# Nanobody interface on a DUF551 domain-containing protein

Target, DUF551 domain-containing protein: MIHEARHKMSDGFGIDWISVDERLPESKEGQWSKDVIALSDSGDVFKLAFMGGYWQRTQAFIDSGATKVTHWMPLIYPDD

Starting nanobody, numbered sequentially along the chain like the target: EVQLVESGGGLVQAGGSLRLSCVASGIILEGRALAWYRQPPGNERDWVATIYRRSTVYADSVKGRFTVSRDNAKNTLYLQMNSLEPEDTATYYCWDWRSRIWGQGTLVTVSS

Backbone model:
Amino acid sequence: MIHEARHKMSDGFGIDWISVDERLPESKEGQWSKDVIALSDSGDVFKLAFMGGYWQRTQAFIDSGATKVTHWMPLIYPDD
Amino acid sequence: EVQLVESGGGLVQAGGSLRLSCVASGIILEGRALAWYRQPPGNERDWVATIYRRSTVYADSVKGRFTVSRDNAKNTLYLQMNSLEPEDTATYYCWDWRSRIWGQGTLVTVSS
């Protein structure tokens, strides 16, 4: 199946969710990104960071049965 | 006009409970990613919890004590706070990611 992420409007995802196929959280080489809210293939949300092609695998993520992150959104911090 | 209005804050003793409400107008909350944040006096605003559909995620400091829920018929987001501690003292805000709107906040003061 050629990547139907293009149906974002029809899938109910608004412009607030960022697809991992479009953009990943900013991180410097060898450093974790700022924490983000990540949406997994299981439909659950997590607070995770990203580094060098890898999403943090917290125990909650593992226990949920999730296998990958599909979308994310940044946490909002005033004055950042 | 789109508005989020928080209420339910007040003075409570440690170990007590409060339920905060965030009532929305001008938008429909169902299906949105919604969050609670809090700002302790003299400190930066901190993330508390996010709800999306049937899934919620909590900051470690509130996990097991706070519960987020949504009543779609009332277009209202709730934060049930149990086992309150003095460090929970803050102004609490709700946030809608899609509209990028904060409410005005509701003050919770937890005394020991």

Every structure and every effect on binding reported here is computed by a predictive model; none is measured.

## CDR2 strand and CDR3 tip

The first mutant carries two CDR2 swaps, Y to M at position 52 and V to G at position 57. Here's the takeaway for the pair: predicted binding deteriorates badly, and the starting design remains the current lead. In that lead, Y52 packs against the target's W17, L39 and V45, while V57 lies along V45, F46 and K47. With both swaps, the model finds no dependable placement. Glycine has no side chain to cover the target strand, and methionine lacks tyrosine's aromatic ring, so lost contact surface is a plausible cause. The two effects cannot be separated.

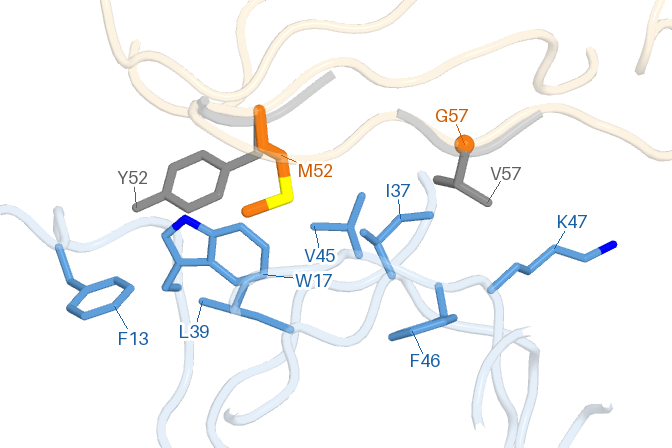
Close-up of Y to M at position 52 and V to G at position 57, laid onto the earlier design's pose, near target residues W17, L39, V45, F46 and K47; the old side chains are gray, the new ones orange and the target's residues blue. Here and below, any dashes link polar atoms that lie close in one sampled model; the discussion ignores those that don't recur across predictions.

The next mutant combines S to L at position 55 in CDR2 with R to E at position 98 in CDR3. Basically, this pair pushes predicted binding sharply downward, and the lead stands. S55 packs on the target's D44 and hydrogen-bonds to the backbone of V45; R98 packs on D16. The mutant's own contacts cannot be read, because its pose is unreliable. Leucine cannot make the serine's hydrogen bond, and glutamate would bring negative charge towards an acidic residue. Either change could contribute.

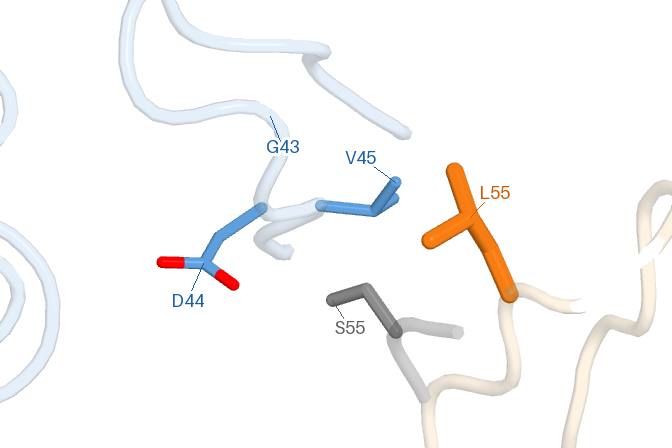
Close-up of S to L at position 55, with target residues G43, D44 and V45.

A single CDR3 swap follows, W to V at position 97. From what the model says, it likely has about no effect on binding, so it is not carried forward. W97 spreads over the target's M73, P74, L75 and I76, whereas V97 keeps only M73. The pose shifts, and the binder's W95 picks up packing on P78. Valine is much smaller than tryptophan, so the narrower footprint is expected; the new W95 contact may offset part of the loss.

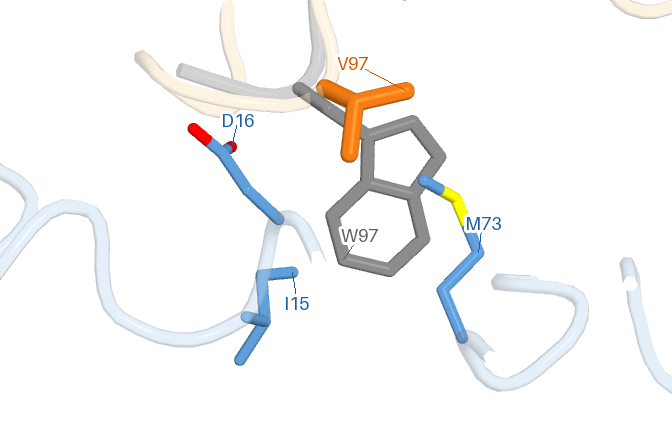
Close-up of W to V at position 97, with the old binder laid onto the new pose, near target residues I15, D16 and M73.

Another double mutant joins A to S at position 33 in CDR1 with Y to R at position 52 in CDR2. These swaps in the binder: likely a far poorer binder than the current lead, which is kept. A33 packs on the target's M73, and Y52 covers W17, L39 and V45. No trustworthy arrangement emerges for the mutant. Arginine places a charge where tyrosine meets a largely nonpolar patch, a probable mismatch, although the serine's share remains unknown.

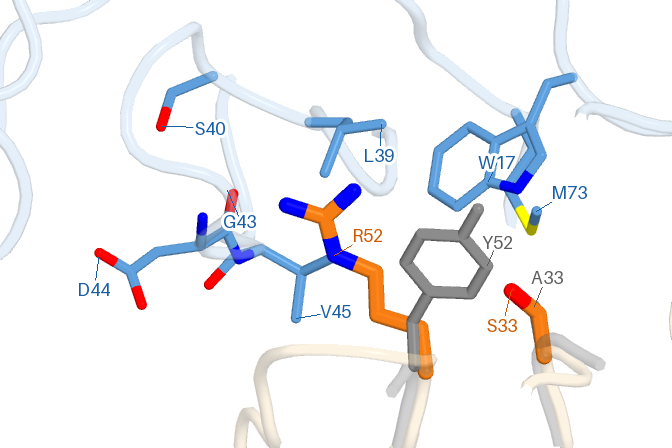
Close-up of A to S at position 33 and Y to R at position 52, laid onto the earlier design's pose, near target residues W17, L39, V45 and M73.

Two neighbouring CDR2 residues change next: S to G at position 55 and T to S at position 56. In the presence of both swaps, predicted binding to the target appears greatly diminished, and the lead is unchanged. S55 again supplies packing on D44 and the hydrogen bond to the backbone of V45, while T56 only grazes V45. The model cannot settle the mutant's interface. Glycine has no hydroxyl with which to replace that hydrogen bond, which makes position 55 the likelier culprit, but this pair alone does not prove it.

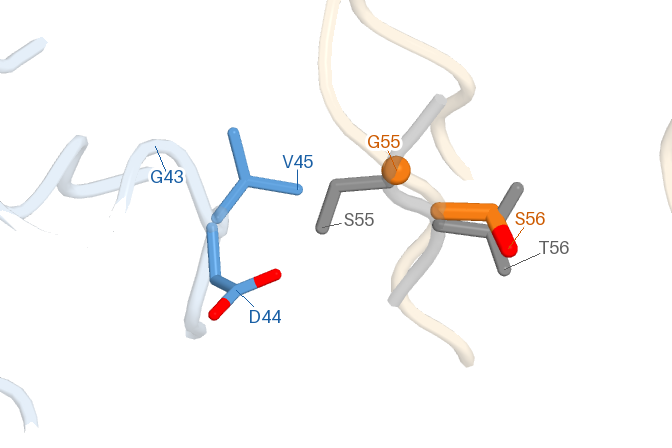
Close-up of S to G at position 55 and T to S at position 56, laid onto the earlier design's pose, near target residues G43, D44 and V45.

## CDR2 edge and CDR1

The next mutant has one CDR2 swap, T to F at position 56. Here's the takeaway: predicted binding holds roughly steady, and the lead stays as it was. Both T56 and F56 make only marginal contact with the target's V45. A large aromatic ring gains nothing visible here, which suggests that the side chain has little target surface within reach.

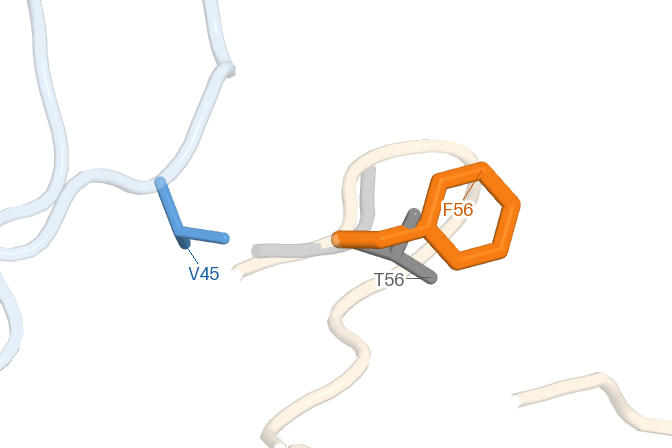
Close-up of T to F at position 56, with target residue V45.

In CDR1, the swap is A to P at position 33. Basically, it pushes predicted binding upward, and this mutant becomes the current lead. A33 touches only the target's M73; P33 retains that contact and adds packing on D16 and W17. Proline offers more nonpolar surface than alanine, which probably helps it fill the space beside W17 and M73.

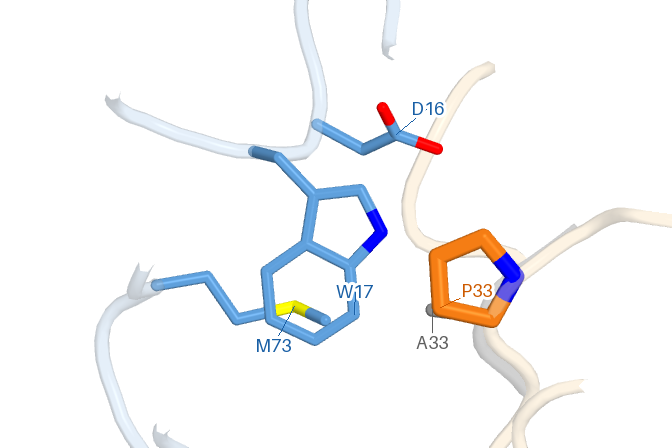
Close-up of A to P at position 33, with target residues D16, W17 and M73.

On this new lead, the mutant carries S to G at position 55 by itself. From what the model says, the swap likely diminishes binding severely, and it is dropped. In the lead, S55 hydrogen-bonds to both D44 and the backbone of V45, besides packing on D44. The glycine version yields no pose worth interpreting. Losing the hydroxyl is the simplest explanation, and the result supports position 55 as a main source of the earlier double mutant's trouble.

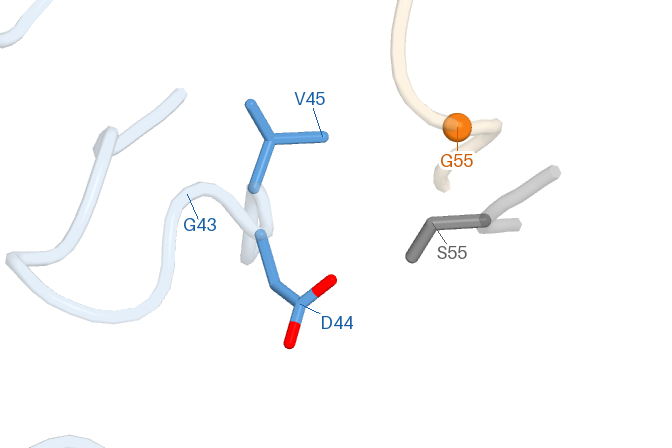
Close-up of S to G at position 55, with target residues G43, D44 and V45.

CDR1 changes again, with P to D at position 33. The swap in the binder: likely a much poorer binder than the current lead, so proline stays. P33 packs on the target's D16, W17 and M73, while the contacts of D33 are unresolved. Aspartate would put a negative charge near the target's own D16 and beside nonpolar side chains, an unfavourable setting on both counts.

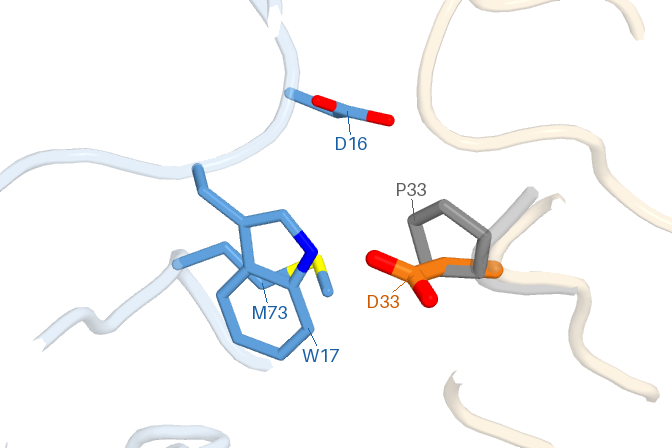
Close-up of P to D at position 33, laid onto the earlier design's pose, near target residues D16, W17 and M73.

## CDR3 centre and CDR2 turn

Position 97 in CDR3 now goes from W to R. In the presence of this swap, predicted binding to the target appears enhanced, and the mutant takes over as the current lead. W97 packs on the target's M73, P74, L75 and Y77. R97 keeps M73 and Y77, adds packing on D16, and hydrogen-bonds to Y77 and the backbone of D16. Nearby, the binder's R98 gains I15, while Y52 loses F13. Arginine's ability to combine packing with polar contacts likely suits this mixed surface.

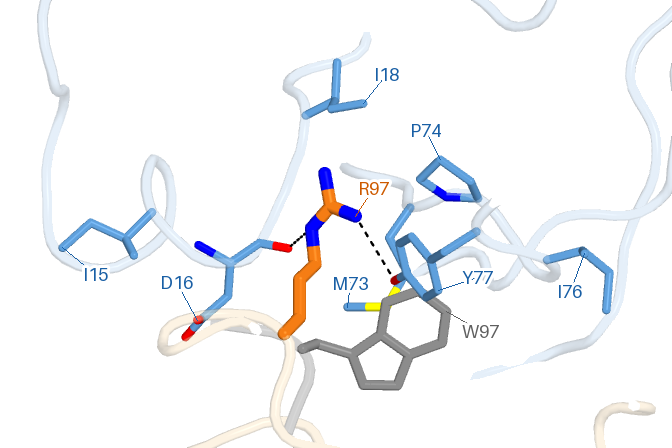
Close-up of W to R at position 97, with target residues I15, D16, M73 and Y77.

Back in CDR2, the swap is S to R at position 55. Here's the takeaway: predicted binding deteriorates drastically, and the lead is retained. The serine's packing on D44 and hydrogen bond to the backbone of V45 have no readable replacement. Arginine can hydrogen-bond and carries a charge opposite to D44's, so polarity alone does not explain the failure; its much greater size may be the problem.

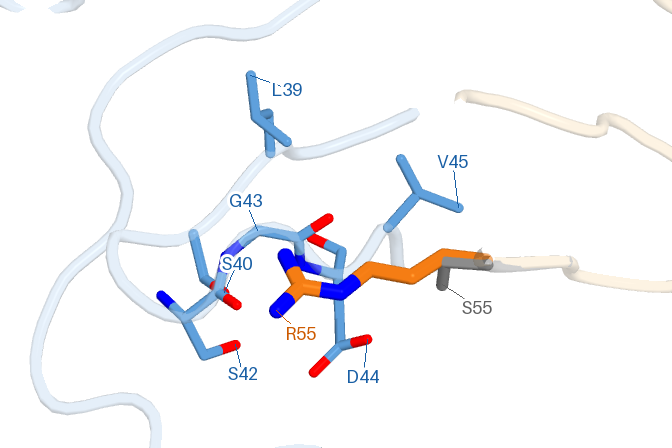
Close-up of S to R at position 55, laid onto the earlier design's pose, near target residues L39, G43, D44 and V45.

Next door, T becomes D at position 56. Basically, this swap pushes predicted binding almost nowhere, and it is not adopted. As with threonine, D56 merely brushes the target's V45. Adding a charge matters as little as adding an aromatic ring did, consistent with a position at the margin of the interface.

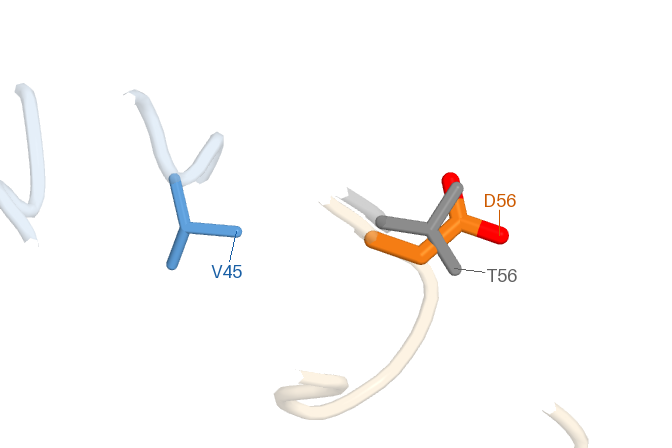
Close-up of T to D at position 56, with target residue V45.

Position 55 is changed once more, from S to W. From what the model says, this swap likely diminishes binding to a large degree, and serine remains in the lead. Its contacts with D44 and the backbone of V45 are again at stake, and the tryptophan mutant has no reliably modelled interface. The bulky ring probably does not fit where the small serine sits.

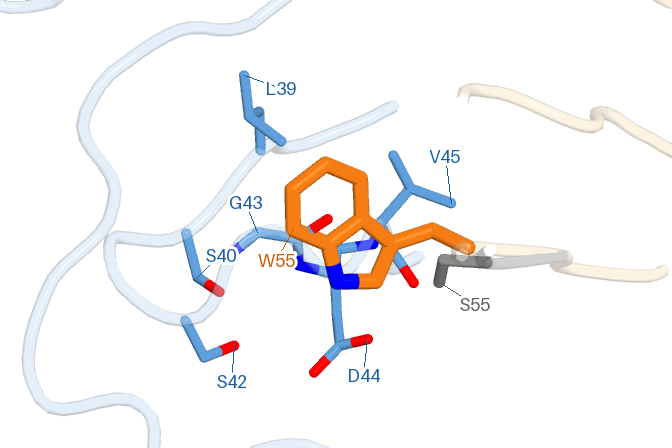
Close-up of S to W at position 55, laid onto the earlier design's pose, near target residues L39, G43, D44 and V45.

## CDR3 flanks and CDR1

Another CDR3 swap is W to N at position 95. This swap in the binder: likely a better binder than the previous lead, which it replaces. W95 packs on the target's Y77, while N95 has no steady target contact. Instead, the binder's R100 now packs on Y77, and R98 gives up I15. The smaller asparagine may leave Y77 open to R100, though the contacts alone do not establish why the prediction improves.

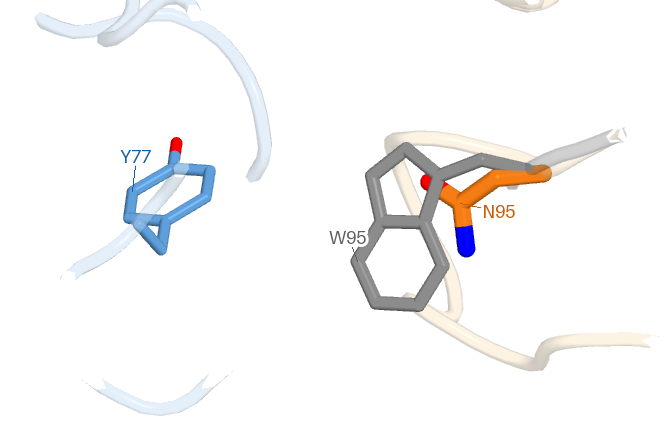
Close-up of W to N at position 95, with target residue Y77.

The following mutant pairs P to S at position 33 in CDR1 with R to W at position 97 in CDR3. In the presence of both swaps, predicted binding to the target appears heavily diminished, and the lead holds. S33 keeps M73 but loses the proline's packing on D16 and W17. R97 packs on M73 and Y77 and forms a salt bridge with D80; W97 packs on D16 and Y77 instead. The binder's W102 also loses D80. Uncharged tryptophan cannot form that salt bridge, a likely part of the cost, but the swaps are not tested apart here.

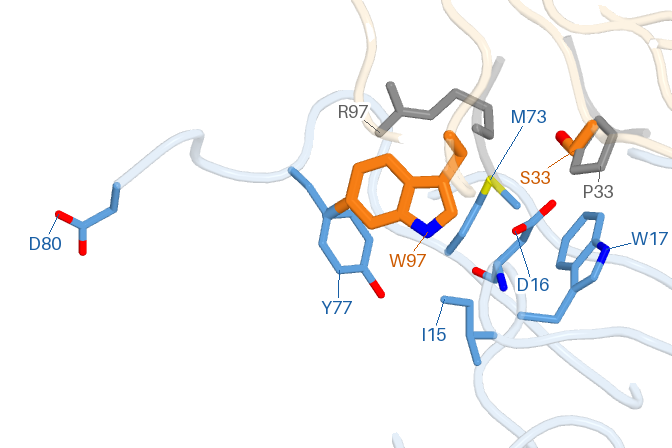
Close-up of P to S at position 33 and R to W at position 97, with target residues D16, W17, M73, Y77 and D80.

Two swaps to threonine come together: I to T at position 28 in CDR1 and R to T at position 98 in CDR3. Here's the takeaway: predicted binding improves, and the mutant becomes the current lead. Position 28 has no steady target contact before or after. R98 packs on D16 and forms a salt bridge with it; T98 keeps the packing and makes a hydrogen bond to D16. R97 loses its packing on Y77. The contacts do not explain the gain, and credit cannot be divided between the swaps.

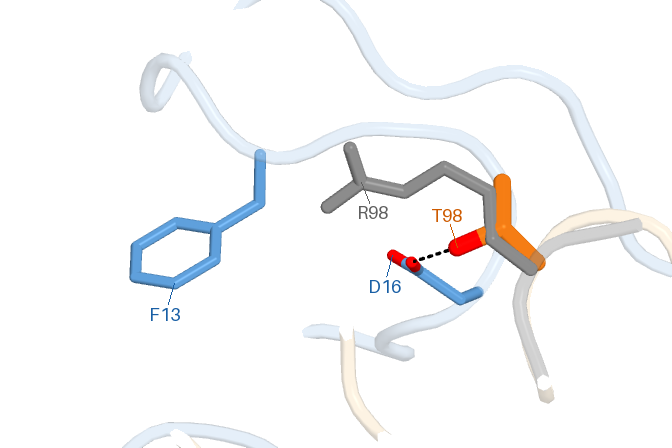
Close-up of R to T at position 98, with target residues F13 and D16.

The next mutant joins P to L at position 33 in CDR1 with Y to W at position 52 in CDR2. Basically, the pair pushes predicted binding downward, and neither swap is kept. L33 retains W17 and M73 but exchanges D16 for I15. W52 retains W17 and V45 but exchanges L39 for I15. The binder's T98 moves its hydrogen bond and packing from D16 to G14, the bond now reaching G14's backbone, while R97 regains Y77. The larger side chains may disturb the fit around D16, but their separate effects are unknown.

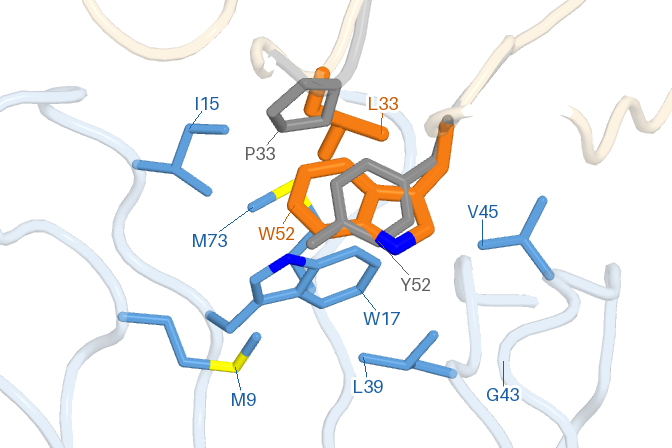
Close-up of P to L at position 33 and Y to W at position 52, with target residues I15, W17, L39, V45 and M73.

## The assembled interface

The overall best design keeps P33, R97, N95, T28 and T98, and its predicted binding is far better than the starting design's.

Final nanobody: EVQLVESGGGLVQAGGSLRLSCVASGITLEGRPLAWYRQPPGNERDWVATIYRRSTVYADSVKGRFTVSRDNAKNTLYLQMNSLEPEDTATYYCNDRTSRIWGQGTLVTVSS

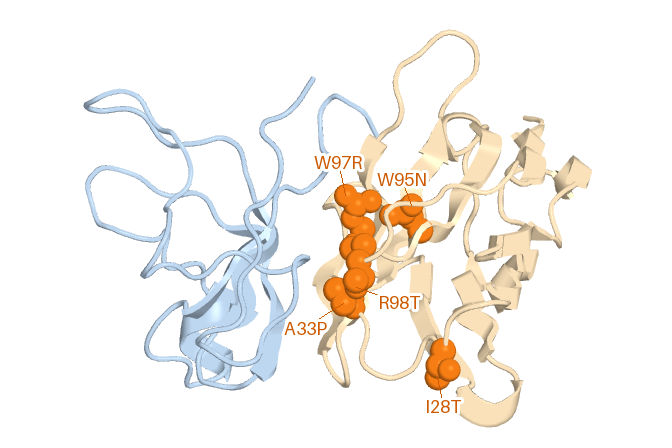
The whole final complex, with the target pale blue, the binder pale orange and the side chains that differ from the start shown as orange spheres.

## What this target wants from a binder

The predictions favor a compact, nonpolar residue at position 33, where proline reaches the target's D16, W17 and M73. Aspartate there is strongly disfavored; serine and leucine appear only in losing pairs, so their individual costs are uncertain. In CDR2, the evidence is clearest at position 55: keep serine, which is small and hydrogen-bonds to the backbone of V45. Glycine, arginine and tryptophan each fail there alone. Keeping Y52 against W17, L39 and V45, and V57 along V45, F46 and K47, is also favored, though their replacements were tried only in combination. Position 56 tolerates an aromatic or acidic residue with little predicted change.

In CDR3, the favored pattern is positive charge facing the target's acidic end. R97 forms a salt bridge with D80, and R100 does so with D79 and D80 while packing on Y77. Asparagine at position 95 is preferred to tryptophan even without a steady contact of its own. At position 98, threonine's hydrogen bond to D16 belongs to the best design, but its benefit is not isolated from the swap at position 28. Acidic side chains near D16 are best avoided, as is bulk at position 55.